User: A methionine sits in a loop between two acidic residues at this site on the molybdopterin converting factor small subunit from Cunninghamellaceae. How does an antibody Fv meet it?

The target sequence: MGSVKVLYFARMADITKIASEQVELDPSLETVEDVLGVLLKKYDSDFAKLLDICMFAVDMEYVSRSHPLGPGQEMAIIPPVSGG

The starting Fv: VH: QVQLVQSGAEVKKPGSSVKVSCKASGGSISDFIVSWVRQAPGQGLEWMGWIIPIFGVTNYAQKFQGRVIITADESSNTAYMELNSLKSEDTAVYYCAKGGDRRSAETGERGTGGLDIWGQGTMVTVSS VL: DIVLTQTPLSLPVSLGDQASISCRSSQSLLDSNGNYLLHWYLQKPGQSPKLLIYKASNRFSGVPDRFSGSGSGTDFTLKISRVEAEDLGVYFCSQTYTMMGYTFGAGTKLELK

Predicted complex (target, then binder):
Amino acid sequence: MGSVKVLYFARMADITKIASEQVELDPSLETVEDVLGVLLKKYDSDFAKLLDICMFAVDMEYVSRSHPLGPGQEMAIIPPVSGG
Amino acid sequence: QVQLVQSGAEVKKPGSSVKVSCKASGGSISDFIVSWVRQAPGQGLEWMGWIIPIFGVTNYAQKFQGRVIITADESSNTAYMELNSLKSEDTAVYYCAKGGDRRSAETGERGTGGLDIWGQGTMVTVSS
Amino acid sequence: DIVLTQTPLSLPVSLGDQASISCRSSQSLLDSNGNYLLHWYLQKPGQSPKLLIYKASNRFSGVPDRFSGSGSGTDFTLKISRVEAEDLGVYFCSQTYTMMGYTFGAGTKLELK
Repeated sequence: MGSVKVLYFARMADITKIASEQVELDPSLETVEDVLGVLLKKYDSDFAKLLDICMFAVDMEYVSRSHPLGPGQEMAIIPPVSGG
Repeated sequence: QVQLVQSGAEVKKPGSSVKVSCKASGGSISDFIVSWVRQAPGQGLEWMGWIIPIFGVTNYAQKFQGRVIITADESSNTAYMELNSLKSEDTAVYYCAKGGDRRSAETGERGTGGLDIWGQGTMVTVSS
Repeated sequence: DIVLTQTPLSLPVSLGDQASISCRSSQSLLDSNGNYLLHWYLQKPGQSPKLLIYKASNRFSGVPDRFSGSGSGTDFTLKISRVEAEDLGVYFCSQTYTMMGYTFGAGTKLELK
């Protein structure tokens, strides 16, 4: 099935304690939103609150939560830097 | 249409630093990913890093980790690249270039995926 | 890291010739939308690079239709059906498959015989 690499920056990396991780895919995990759902089960409310104000990037482009993700791709979760 | 205009050529001594500016016009710097790419004389293109200016998030090529600082200033509509601890092999033309536009994600439109607008380049010469 | 290998490094031509430049990727550049995230740039003498072809086969705005891109998986080709003087310069392929950085090919210099 393969996996997607999720990249964490700034406060998001502080919350997760890691710079990146692999999320294993199954047939139900097709989009950014689906992968975020997996991460929301793994992390607590601090992660969820910050995630609500994040942007996402794939393939050097800003993407929406509906953007498709497939095996071998990377997704950056980009939080506000200044805590604003 | 967006245009990127860079600061002028610089001559530097080894061990010093350089800070190159990249001013956007025809659009807001906060709306797109900015990359910095360099080219040594007679050589190919080498990516240095990117910034997502709206949030100030950066990512640097491993080769430049610890020596490069990329910033953006929304009020002046300008991105900056600072390279520290200069060596003779840092002699190159330094380019800024526009990547993906964040407004495309909001509308669902896809961009090119490439670097579609480049600054004119800034020659930095490092010599004793 | 994704490595892009361009061949040839130098391509001497006469005006009016067809030219073909290859770029090979160390891994597949196919995204989940069916796009190949491989781009071509032309750098004319004394100028900055300019985007020519994006996502393997799409001409950027203002690029003449004598330029075409093709390829799949790991092997990509840029073709020029009839070389004109304004086409001379160095051609670079590049990929945007990862967020951790771009990779550029070493370049192919298109020059007169």

Expert: Both chains surround that methionine, Met60. Binder residues carry HC or LC for heavy or light chain, numbered sequentially along each; unlabelled residues are the target's. Every structure and binding change here is a computational prediction, not an observation. Each step is compared with the template, the best design so far.

User: Do HC Ala105 to Ile and LC Lys55 to Phe improve binding?

Expert: Yes, an improvement is predicted, and this becomes the template. HC Ile105 meets Tyr62 and Val63 as alanine does, but with more nonpolar surface. That plausibly helps, since LC Phe55 gives up a salt bridge to Glu61 and finds no lasting contact.

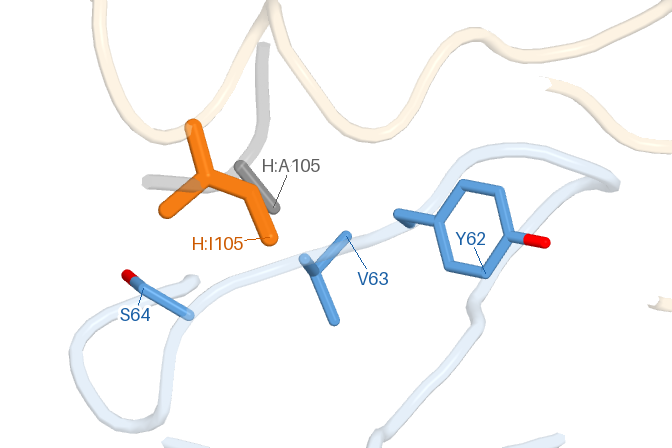
HC Ala105 to Ile beside Tyr62 and Val63, with the old side chain gray, the new one orange and the target blue. These views use one predicted model apiece and draw its polar contacts as dashes; the description keeps to bonds found in a majority of the models.

User: True or false: HC Ile54 to Glu with HC Ile105 to Ala weakens binding.

Expert: True, it is predicted to weaken. HC Glu54 loses isoleucine's faint touch on Met55, and HC Arg102 also leaves Met55. HC Ala105 still reaches Tyr62 and Val63, so thinner hydrophobic cover at either spot may be responsible.

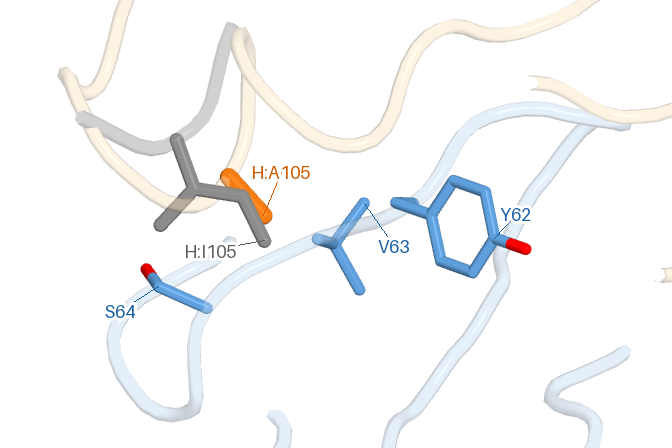
HC Ile105 to Ala near Tyr62, Val63 and Ser64.

User: Do HC Phe55 to Tyr and HC Val57 to His do anything to binding?

Expert: Yes, they weaken it in the model. HC Tyr55 keeps the ring's contacts and adds Val81, but HC His57 loses Ile78, and HC Asn59 leaves Phe9. This greasy patch may suit polar groups poorly.

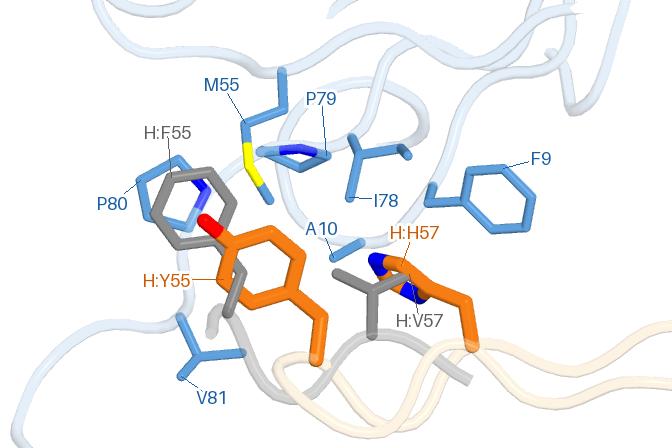
HC Phe55 to Tyr and HC Val57 to His around Phe9, Met55 and Ile78.

User: Are HC Gly56 to Ser, HC Gly100 to Asp and LC Ser32 to Thr an improvement?

Expert: No, a large regression is predicted, with no reliable placement on the target. In the template, HC Gly56 skims Val81, HC Gly100 lies by Met60 and Glu61, and LC Ser32 hydrogen-bonds to Gln73. An added acid near Glu61 or lost glycine flexibility could hurt, but neither is isolated.

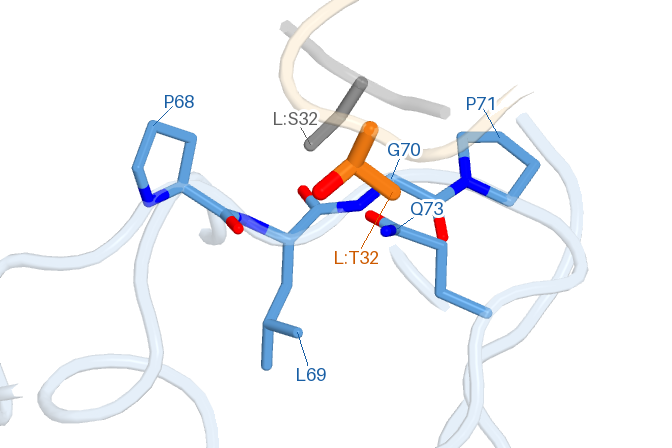
LC Ser32 to Thr near Leu69 and Gln73, laid onto the template's pose.

User: True or false: HC Gly100 to Val with HC Thr112 to Val weakens binding.

Expert: True, the prediction is far weaker, again without a dependable pose. The template's HC Thr112 hydrogen-bonds to Glu61 through its backbone, which valine could do too, so a disturbed loop shape is a possible cause.

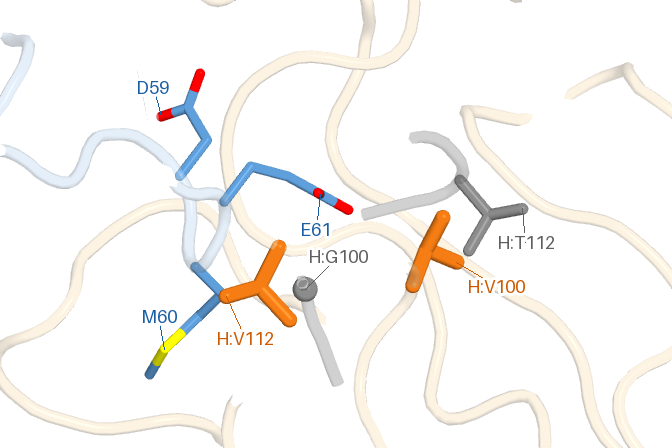
HC Gly100 to Val and HC Thr112 to Val near Asp59, Met60 and Glu61, laid onto the template's pose.

User: Do HC Phe55 to Val and LC Asp31 to Thr affect binding at all?

Expert: Not really, the prediction is about neutral, so the template stays. HC Val55 holds Ile78 and Pro80 but loses Met55 and Pro79. LC Thr31 removes a negative charge from beside Asp59. Lost packing and relieved repulsion may cancel.

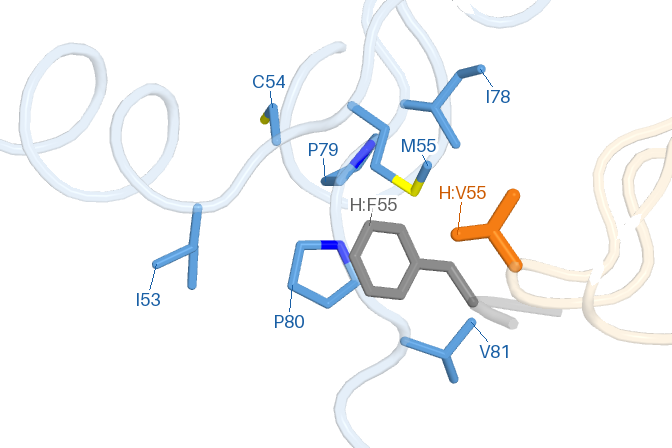
HC Phe55 to Val among Met55, Ile78, Pro79 and Pro80.

User: Does LC Ser32 to Tyr with LC Met99 to Trp make a better binder?

Expert: No, the model shows a regression. LC Tyr32 gains Gly70 and Pro71 but gives up the hydrogen bond to Gln73. LC Trp99 keeps its backbone bond to Glu74 yet loses the stretch from Ala57 to Met60, which flexible methionine perhaps follows better than a rigid ring.

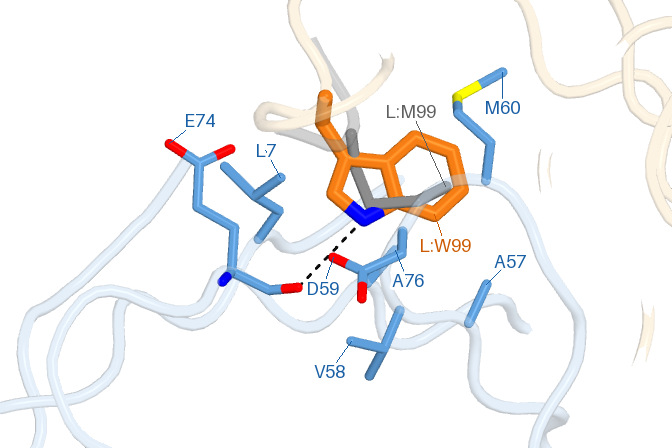
LC Met99 to Trp near Leu7, Ala57, Met60 and Glu74.

User: True or false: HC Phe32 to Ala, HC Phe55 to Leu and LC Gly101 to Ile weaken binding.

Expert: True, computed binding drops. HC Ala32 and HC Leu55 gain backbone hydrogen bonds to Tyr62 and Val81 respectively, while LC Ile101, like glycine, only grazes Met60. However, HC Leu55 loses Pro79, HC Trp50 loses Met60, and HC Arg102 loses Tyr62. The lost packing may outweigh the new bonds.

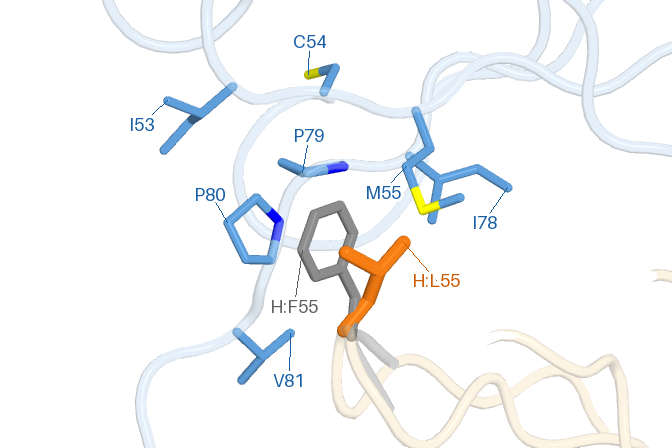
HC Phe55 to Leu among Met55, Ile78, Pro79 and Val81.

User: Do HC Asp101 to Asn, LC Asp31 to Arg and LC Ser32 to Gly change binding?

Expert: Yes, they greatly strengthen predicted binding, and all enter the template. LC Arg31 trades repulsion from Asp59 for a salt bridge to Glu74. LC Gly32 exchanges serine's bond to Gln73 for a backbone bond with Gly72. HC Asn101 still only brushes Glu61 and Tyr62, now uncharged. A better charge match to this acidic surface is likely, though the credit is shared.

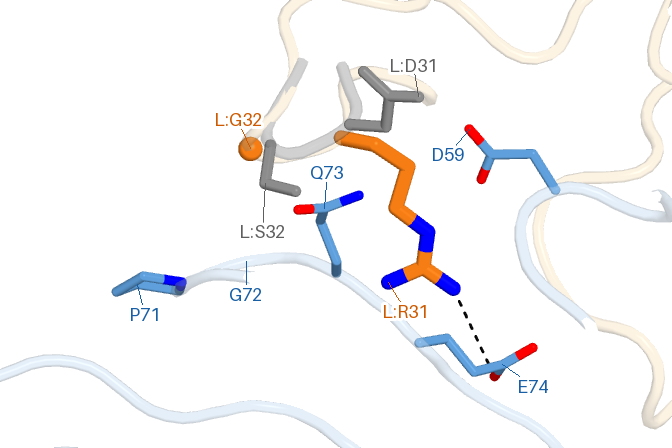
LC Ser32 to Gly and LC Asp31 to Arg near Asp59, Gly72 and Glu74, with the old binder laid onto the new pose.

User: Is HC Gly113 to Ser with LC Phe55 to Lys an improvement?

Expert: Yes, predicted binding improves, and both carry forward. HC Ser113 retains the backbone bond to Glu61, rests against Asp59 and hydrogen-bonds to that residue's backbone. LC Lys55, like phenylalanine, makes no stable contact, so serine seems the likelier contributor, although the positive charge may help at a distance.

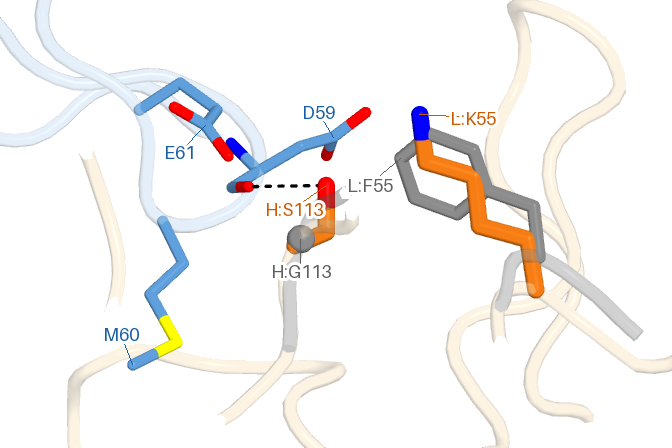
HC Gly113 to Ser and LC Phe55 to Lys with Asp59, Met60 and Glu61.

User: True or false: HC Ile52 to Val with HC Gly100 to Leu makes a weaker binder.

Expert: True, it is modelled as weaker. The shorter HC Val52 keeps Ile78 but loses Tyr62. HC Leu100 settles against Met60 and Tyr62, yet HC Ile33 loses Met60 and HC Phe32 its backbone bond to Tyr62. Leucine may fit at its neighbours' expense.

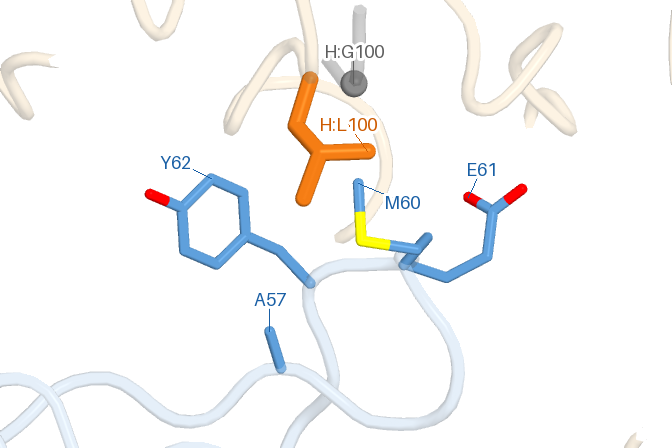
HC Gly100 to Leu beside Met60, Glu61 and Tyr62.

User: Do HC Ser30 to Thr, HC Ser104 to Asp and LC Tyr102 to Trp do anything to binding?

Expert: Yes, they are expected to weaken it. HC Thr30 gains only a faint touch on Tyr62, and LC Trp102 meets Met60 as tyrosine does. HC Asp104 loses serine's light contact with Glu61 and Tyr62, perhaps through repulsion, and neighbouring HC Ile105 loses Val63.

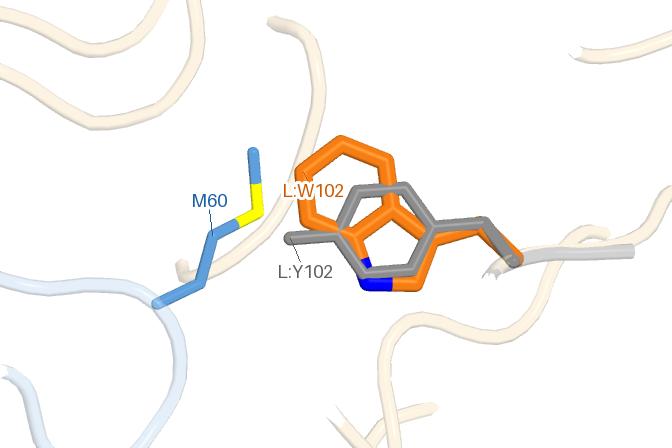
LC Tyr102 to Trp beside Met60.

User: Do HC Arg102 to Ile and LC Tyr97 to Asn improve binding?

Expert: No, the predicted regression is large. HC Ile102 keeps arginine's partners, Met55 and Tyr62, while LC Asn97 loses a slight contact with Glu74. Other contacts come and go without explaining so steep a fall; removing positive charge might contribute.

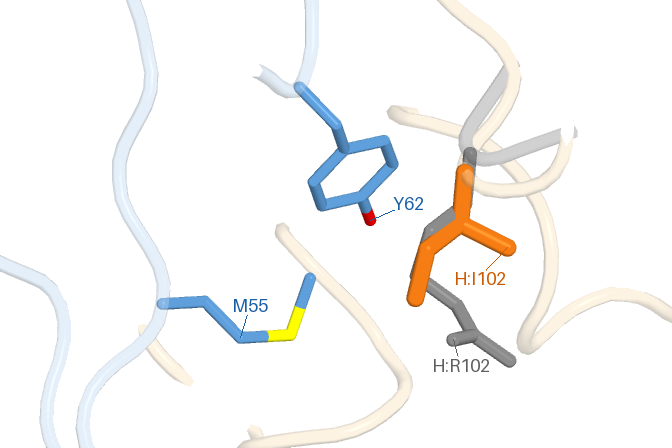
HC Arg102 to Ile beside Met55 and Tyr62.

User: True or false: HC Ile105 to Ser with LC Arg31 to Asp weakens binding.

Expert: True, and by a wide margin in the model. HC Ser105 lets go of Tyr62 and Val63. LC Asp31 hydrogen-bonds to Gln73, but forfeits the Glu74 salt bridge and sits near the like-charged Asp59. Both losses probably matter.

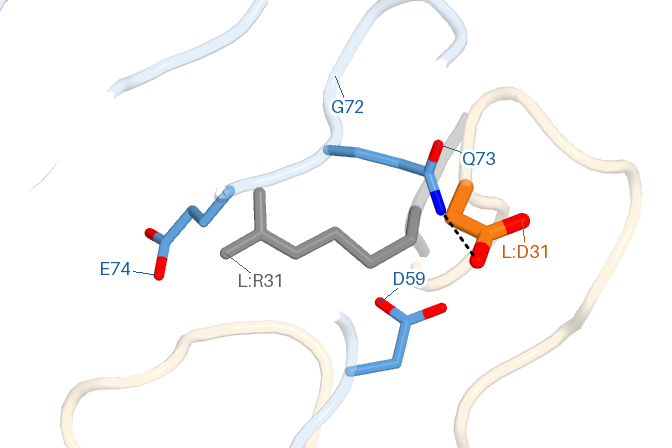
LC Arg31 to Asp near Asp59, Gln73 and Glu74.

User: Do HC Ile52 to Tyr and HC Phe55 to Ile have any effect on binding?

Expert: Yes, predicted binding falls sharply, leaving no trustworthy pose. In the template, HC Ile52 sits against Tyr62 and Ile78, while HC Phe55 spans Cys54, Met55 and Ile78 to Pro80. Tyrosine may crowd the first spot, a suspicion raised by the neutral step with another branched residue, HC Val55.

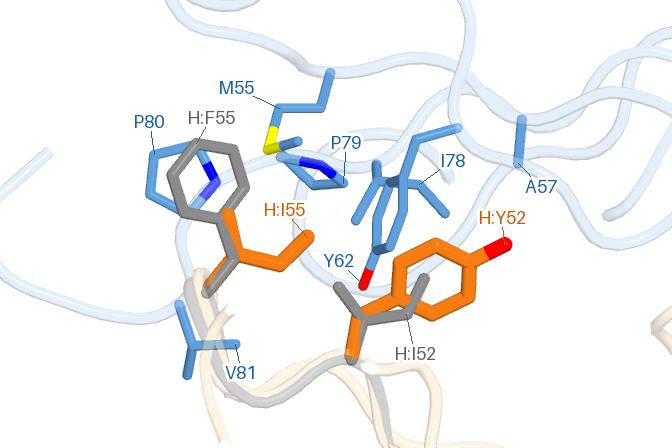
HC Phe55 to Ile and HC Ile52 to Tyr near Met55, Tyr62 and Ile78, laid onto the template's pose.

User: Which design comes out best?

Expert: The template carrying HC Asn101, HC Ile105, HC Ser113, LC Arg31 and LC Gly32, with LC Lys55 restored. It has a confidently modelled interface and is predicted to bind far better than the start.

Its sequence: VH: QVQLVQSGAEVKKPGSSVKVSCKASGGSISDFIVSWVRQAPGQGLEWMGWIIPIFGVTNYAQKFQGRVIITADESSNTAYMELNSLKSEDTAVYYCAKGGNRRSIETGERGTSGLDIWGQGTMVTVSS VL: DIVLTQTPLSLPVSLGDQASISCRSSQSLLRGNGNYLLHWYLQKPGQSPKLLIYKASNRFSGVPDRFSGSGSGTDFTLKISRVEAEDLGVYFCSQTYTMMGYTFGAGTKLELK

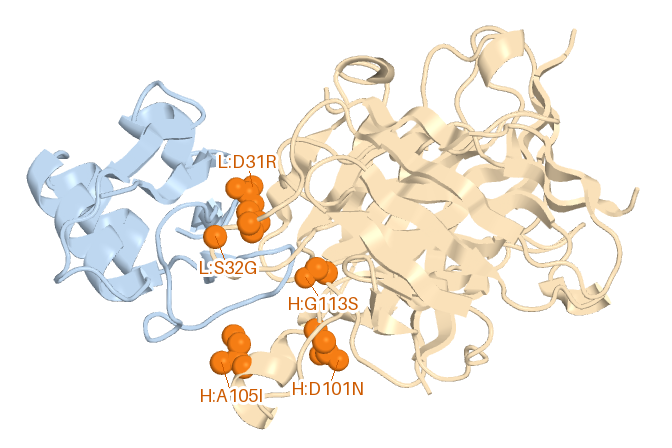
The whole final complex, with the target pale blue, the binder pale orange and side chains that differ from the start as orange spheres.

User: What does this target want from a binder?

Expert: The predictions favor nonpolar cover on its hydrophobic patches: HC Ile105 at Tyr62 and Val63, HC Ile52 at Tyr62 and Ile78, HC Phe55 and HC Val57 around Ile78 and Pro79, and flexible LC Met99 at Ala57. HC Ile33 and LC Tyr102 help enclose Met60.

Around the acidic residues they favor positive or neutral polar partners, notably LC Arg31 for Glu74, HC Ser113 for Asp59 and HC Asn101 near Glu61. They also favor keeping HC Arg102, and glycine at LC position 32 and HC position 100.

They argue against acids near Asp59 or Glu61, polar replacements on the hydrophobic patches, and larger rings at HC position 52 or LC position 99. Because every step combines mutations, each single-position preference remains an inference.